Designing a nanobody against a Kp4 domain protein

An aspartate on a strand of the target offered a binder two kinds of grip: a negatively charged side chain and a backbone free to form hydrogen bonds. The target was a killer toxin Kp4 domain-containing protein from Hypocreales, and the binder was a nanobody. All structures and changes in binding were computed, not measured.

Target: MQFSILSIAALISSVAAGGINCNGSGACKANDAKLSDILNQINQIKAQGNGGHNYGTGIQLACADGQYGPICAYYQKGASGTADRAAGLVQDLINHGCKQCGSIPTEPGNDVNKGELTVK

Starting nanobody: ELQLVESGGGLVQAGGSLTVSCAASGFISSIYWMGWSRQAPGKERELVAAIYKNGSTNYADTVKGRFTISRDNAKNTLYLQMNSLKPEDTAMYYCAAMGRPAGSRSRLFKIYWGQGTQVTVSG

The predicted pose of the binder on its target:
Amino acid sequence: MQFSILSIAALISSVAAGGINCNGSGACKANDAKLSDILNQINQIKAQGNGGHNYGTGIQLACADGQYGPICAYYQKGASGTADRAAGLVQDLINHGCKQCGSIPTEPGNDVNKGELTVK
Amino acid sequence: ELQLVESGGGLVQAGGSLTVSCAASGFISSIYWMGWSRQAPGKERELVAAIYKNGSTNYADTVKGRFTISRDNAKNTLYLQMNSLKPEDTAMYYCAAMGRPAGSRSRLFKIYWGQGTQVTVSG
């Protein structure tokens, strides 16, 4: 026997950093509020001339009401940013295949733990 | 439709305190959150404080420990108590609300803005 299970476990553990994903809360599953509703809300902010409006970590900048409660967008993990940037990030979640919820890194390196925009 | 009117802005010395108020009137189905944004000369507008329907609050790091947001539901009035004011707090302060318009069948919340009240911190 020439190799150990620890070698296999080490390879599995290398995927601990999380990238773009469609995970969310219990309100996300089967909710009729969708990411496109969130994008539409952000577009209202932009249409009002407030695309450059800055939002700190944890501040819900956009919400869409749904049958299981609202879903809301906000920056997390120390990230902050504008409504304009949030619109692009939500569009990227949609393009990734997410429907109701998801998280996307705000920094290079595809690691949500270094900052993210979250919809849940 | 919901209307927001700020008041209480003015000139204050550094280290001083000031309370700004936002009177809400008109019709809205529900308010999800209310908050205060500010815009300093030459800068983008930033949200500095929010109070949510469940009473929880959130603050920008630049104002934590100095500013307190509160709501008087009986008067439909939002407040921002600002203590230990600094010259960099000088800005136009805007009341904001996110909520569902009365009679709307849309799932979307709408964002409502006031006209702003000027706060100037000298020193």

Numbering ran sequentially along each chain, without an antibody scheme, making that aspartate D65. Each step made substitutions in the template, the best binder so far, and only improvements were carried forward.

The first step was Y32Q in CDR1, where the tyrosine hydrogen-bonded to target Q60 and lay against Q60, C63, P70 and C72. The substitution was predicted to benefit binding and entered the template. Glutamine kept only the hydrogen bond, while binder F109 gained a backbone pairing with target C63. Removing the ring may have let CDR3 settle against the strand.

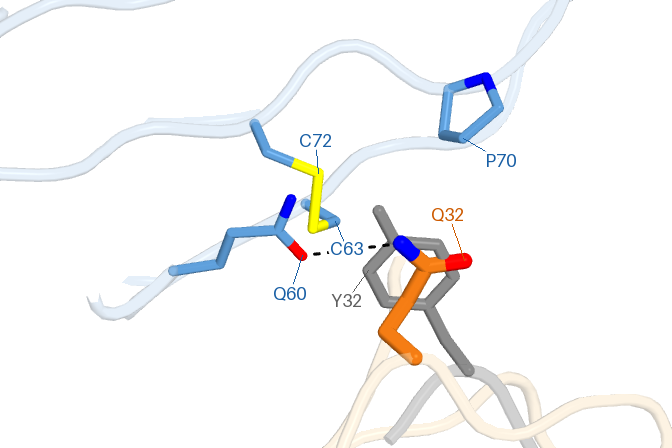
Y32Q, with the old side chain gray, the new one orange, and target Q60, C63, P70 and C72 blue. In every panel, a dashed line is a polar contact in that particular model; the discussion ignores those that don't recur across predictions.

Step two combined Y52T in CDR2 with I111N in CDR3. The tyrosine bonded to the backbone of target G58 and Q60, and the isoleucine touched target Y55. With both in the binder, predicted affinity rose, and both were kept. T52 had no lasting contact, whereas N111 rested on target I45 and bonded through its backbone to Q48. Neither substitution could be credited alone.

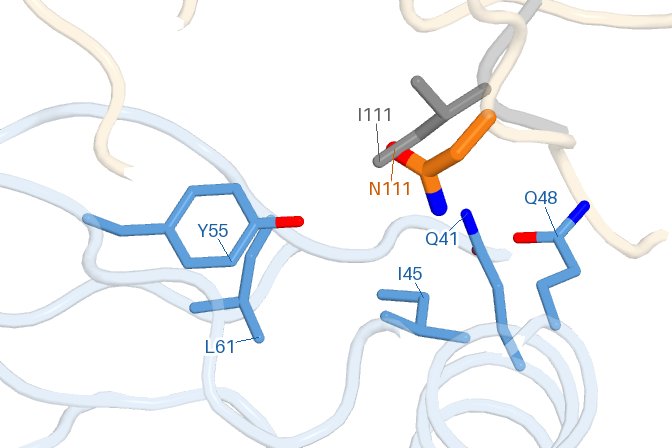
I111N among target Q41, I45, Q48, Y55 and L61.

Step three, M98L, replaced a CDR3 methionine lying across target Q60, A62 and C63. It made modelled binding stronger and joined the template. Leucine touched only Q60, but binder N111 gained a hydrogen bond to the backbone of target L61. The shorter side chain perhaps helped its neighbours fit.

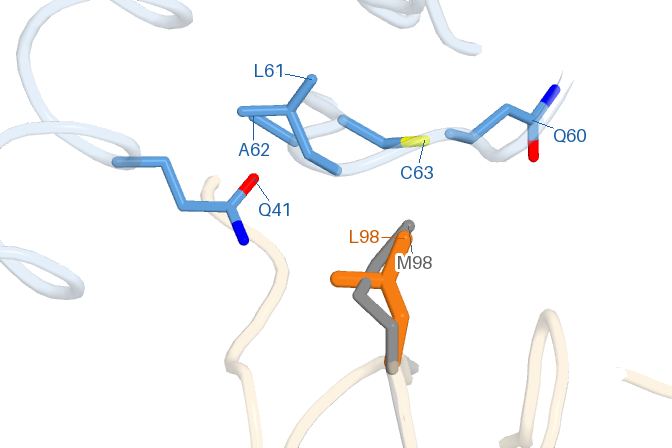
M98L beside target Q60, L61, A62 and C63.

Step four tried L98I at that leucine on target Q60. Relative to the template, it was likely to be very detrimental to binding. Isoleucine met target L61 instead, and binder R107 lost its contact with target A64 and a bond to the D65 backbone. Branching close to the main chain may have distorted the loop.

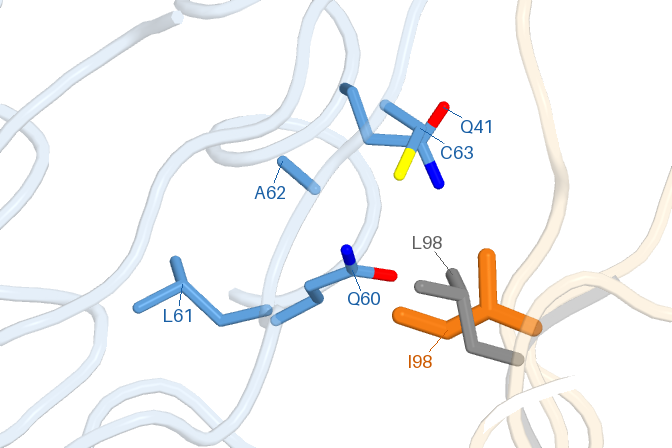
L98I beside target Q60, L61, A62 and C63.

Step five paired Q32L with F109Y. The glutamine bonded to target Q60, and the phenylalanine covered target C63, A64, D65 and P70. When these went in, predicted affinity fell sharply. L32 traded Q60 for C63, while Y109 bonded to D65 but lost P70 and its backbone's bond to target Q41. This step alone could not apportion the damage.

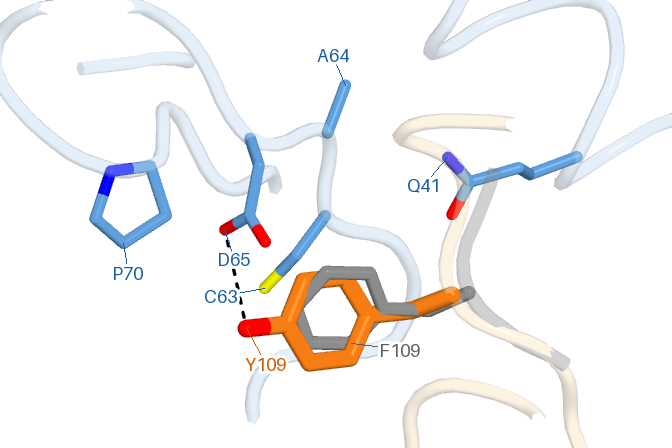
F109Y with target Q41, C63, A64, D65 and P70.

Step six introduced N58E and K110T. The asparagine bonded to the backbone of target T57 and leaned on I59, while the lysine only grazed target Q41. The pair made computed binding much weaker. E58 kept I59 but lost the T57 bond, T110 still grazed Q41, and binder N111 lost a bond to that glutamine. Either substitution could have been responsible.

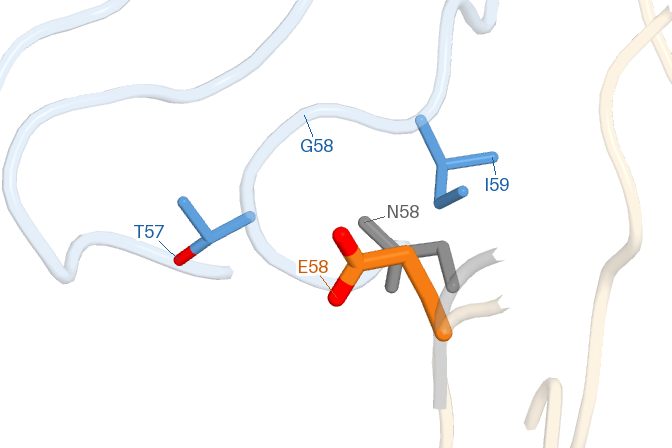
N58E near target T57, G58 and I59.

Step seven, L98N, returned to the leucine against target Q60. It was predicted to be highly detrimental, and the binder could not be placed reliably on the target. There were thus no contacts to interpret, though a polar amide plausibly suited a packing position poorly.

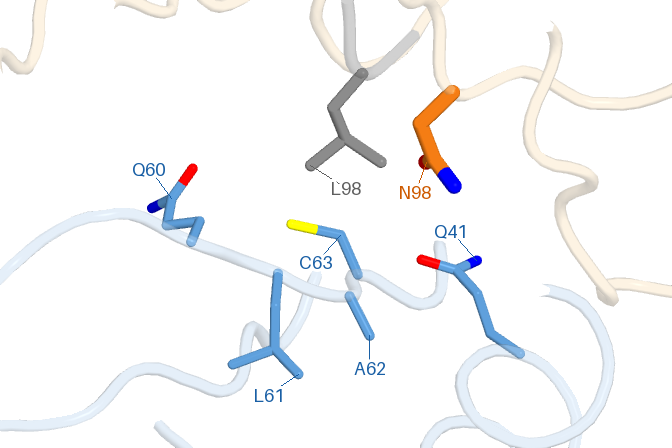
L98N with target Q60, L61, A62 and C63.

Step eight made R100H and F109N, replacing an arginine salt-bridged to target D65 and the ring over C63 to D65 and P70. With these in place, expected affinity fell. H100 touched D65 without a salt bridge. N109 added hydrogen bonds to C63 and D65 but gave up A64 and P70. The new bonds apparently did not repay the lost charge pairing and packing.

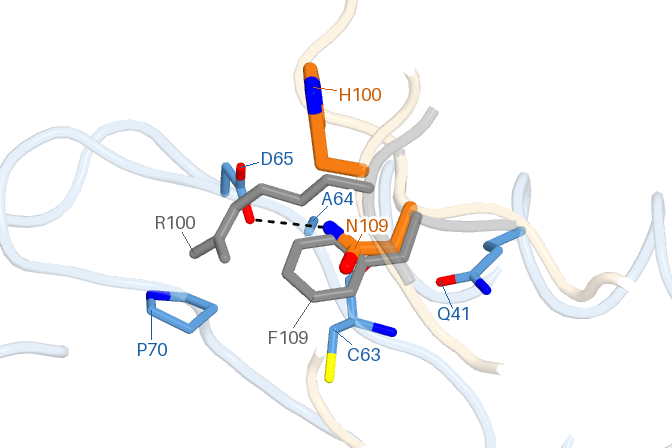
F109N and R100H with target Q41, C63, A64, D65 and P70.

Step nine combined R107Y and N111Y. The arginine formed salt bridges with target D32 and D37 and also touched A33, A64 and D65; the asparagine bonded to target Q41, Q48 and L61. Together they made predicted binding far weaker. Y107 touched only D65, while Y111 lay against target I45, Y55 and L61. The lost salt bridges were a likely cause, although Y111 also dropped the Q41 and Q48 bonds.

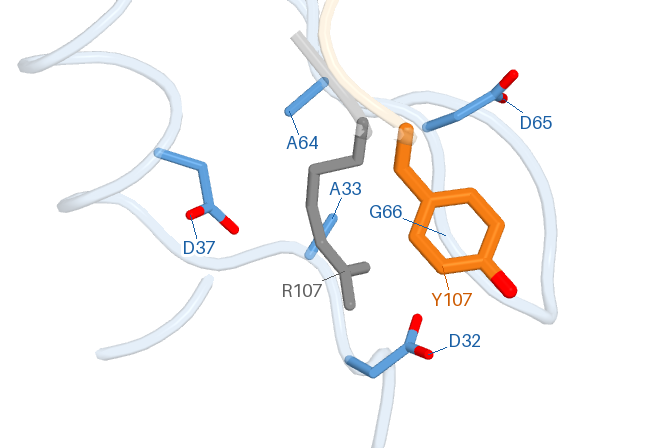
R107Y among target D32, A33, D37, A64 and D65.

Step ten, R100D with R107T, changed both arginines that paired with target D65, D32 and D37. This was likely to be severely detrimental to binding. T107 retained only a backbone pairing with D65, and D100 brought a negative charge close to that same aspartate. Repulsion probably compounded the loss of attraction.

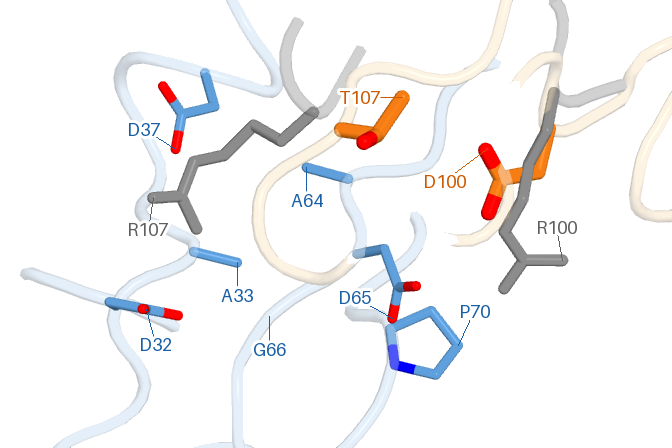
R107T and R100D near target D32, D37 and D65.

Step eleven was N58L, at the asparagine contacting target T57 and I59. With leucine there, predicted affinity roughly held, and the template stayed unchanged. L58 kept I59 without bonding to T57, suggesting that this hydrogen bond was dispensable.

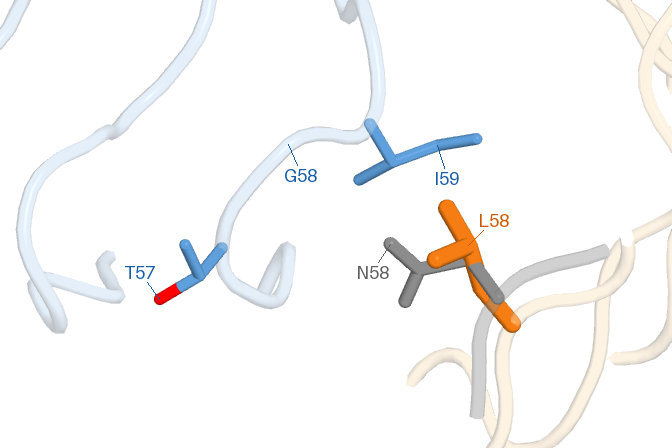
N58L near target T57, G58 and I59.

Step twelve paired L98M with L108S; the first leucine touched target Q60, the second D37 and N40 on the target's helix. They made modelled binding little different and were not kept. M98 regained target A62 and C63, and S108 hydrogen-bonded to N40 and the D37 backbone, but binder R107 lost its D37 salt bridge. Since leucine had outperformed methionine earlier, serine may have offered some compensation.

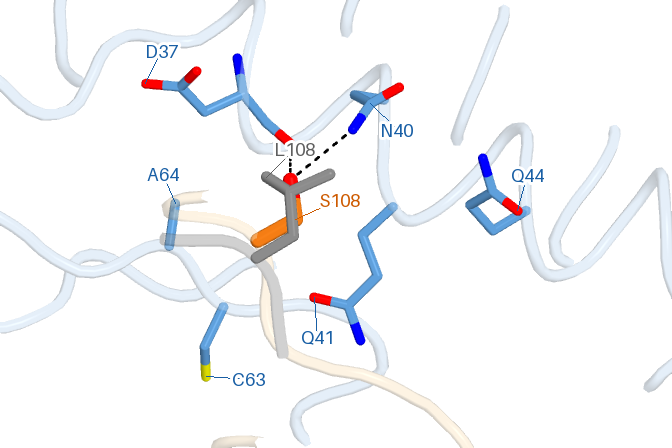
L108S beside target D37, N40, Q41 and Q44.

Step thirteen tested K110T alone, at the lysine that brushed target Q41. It was predicted to be strongly detrimental. Threonine brushed Q41 too, and binder N111 lost its bond to target L61, but the contacts hardly explained so large an effect. K110T could therefore have accounted for step six without any harm from N58E.

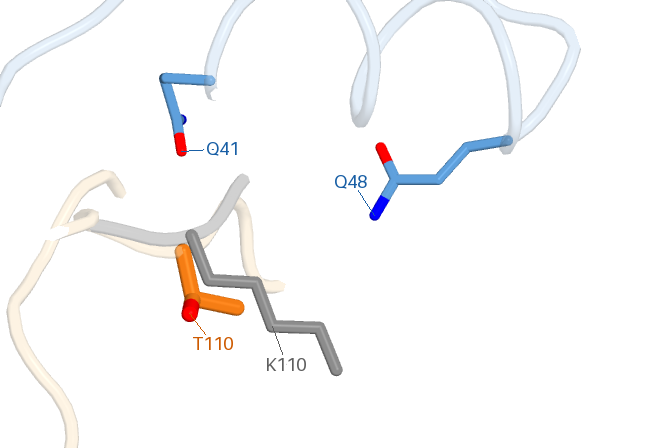
K110T near target Q41 and Q48.

Step fourteen isolated Q32L, at the glutamine bonded to target Q60. When it entered the binder, computed affinity dropped steeply. Leucine touched target C63 instead, and binder N111 again lost its L61 bond. Tyrosine and glutamine could both hydrogen-bond to Q60, so leucine's inability to do so probably mattered. This substitution could explain step five, leaving the effect of F109Y unresolved.

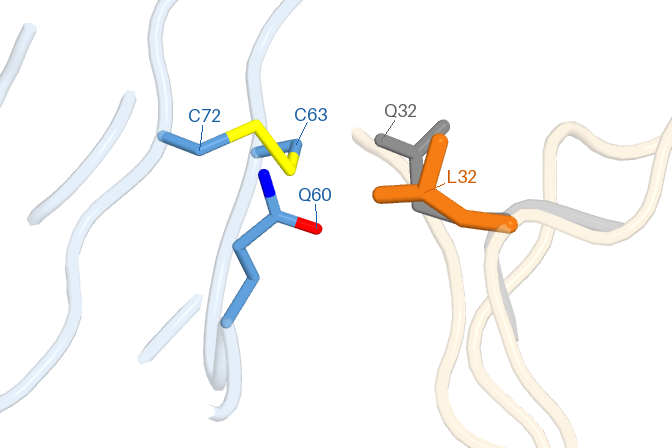
Q32L with target Q60, C63 and C72.

Step fifteen brought R107H and N111R, replacing the arginine on target D32 and D37 and the asparagine bonded to Q41, Q48 and L61. They made predicted binding much weaker, and no dependable arrangement of the complex emerged. A short, mostly neutral histidine may have missed the aspartates, or the new arginine may have been too bulky.

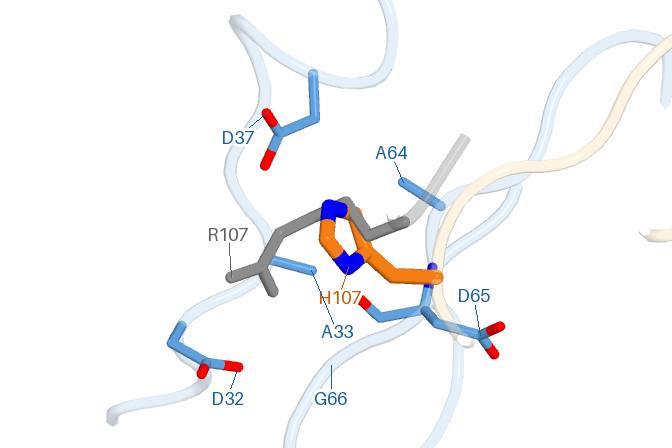
R107H, laid onto the template's pose, with target D32, D37 and D65.

Step sixteen, R100P with R107Y, again replaced the arginines facing target D65, D32 and D37. The pair was likely to be very harmful to binding. P100 made no sustained contact, and Y107 reached only D65. Losing the salt bridges probably hurt, and proline may also have reshaped the loop.

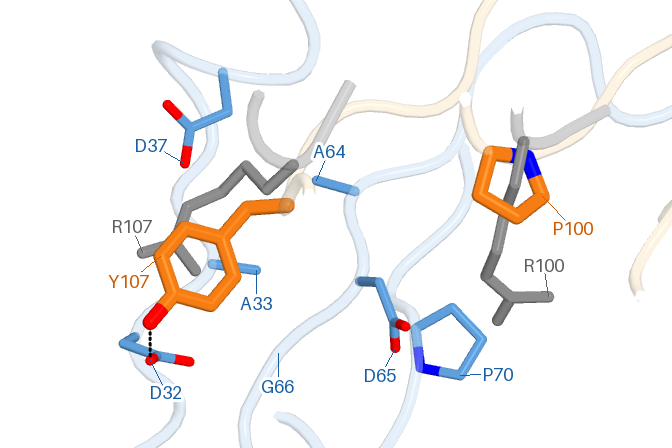
R107Y and R100P near target D32, D37 and D65.

Step seventeen made R107W alone, at the arginine bridging target D32 and D37. With tryptophan in the binder, predicted affinity fell a long way. W107 kept just the backbone pairing with target D65. This single substitution showed that the position mattered by itself, presumably because bulk could not replace arginine's charge and reach.

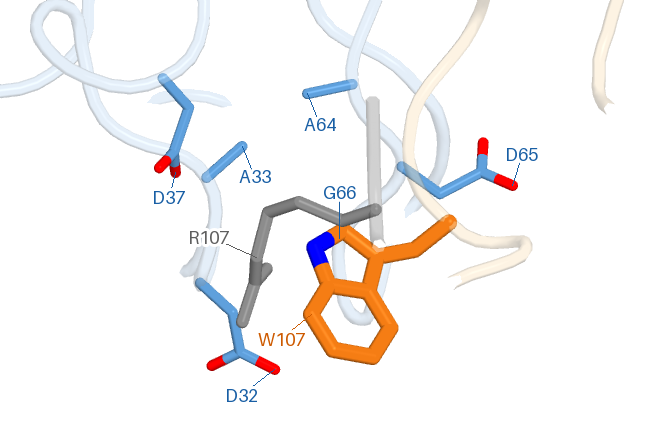
R107W among target D32, A33, D37, A64 and D65.

The best design was therefore the template from step three, carrying Y32Q, Y52T, M98L and I111N. It was predicted to bind far better than the start, with a confidently modelled interface.

Final nanobody: ELQLVESGGGLVQAGGSLTVSCAASGFISSIQWMGWSRQAPGKERELVAAITKNGSTNYADTVKGRFTISRDNAKNTLYLQMNSLKPEDTAMYYCAALGRPAGSRSRLFKNYWGQGTQVTVSG

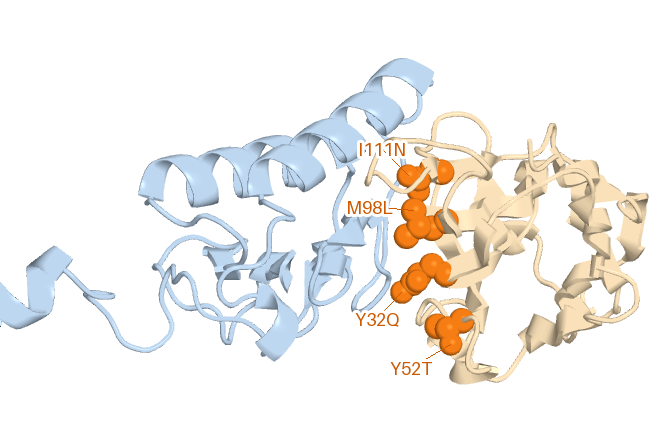
The whole final complex, with the target pale blue, the binder pale orange and side chains differing from the start as orange spheres.

Overall, the predictions favored a CDR3 that met the target's acidic patch with positive charge, R107 on D32 and D37 and probably R100 on D65, while pairing its backbone with target C63 and D65. They favored binder Q32 for hydrogen bonding and L98 for packing, both at target Q60. Binder F109 supplied a ring over the strand and N111 a small polar link to helix and strand, though neither was varied alone. Untested framework residues held the target's loop around H53.

Binder position 58 tolerated leucine, and 108 accepted serine alongside L98M. The predictions argued against stripping the arginines of their charge, putting isoleucine or asparagine at 98 or leucine at 32, and exchanging K110 for threonine, however little that lysine touched the target.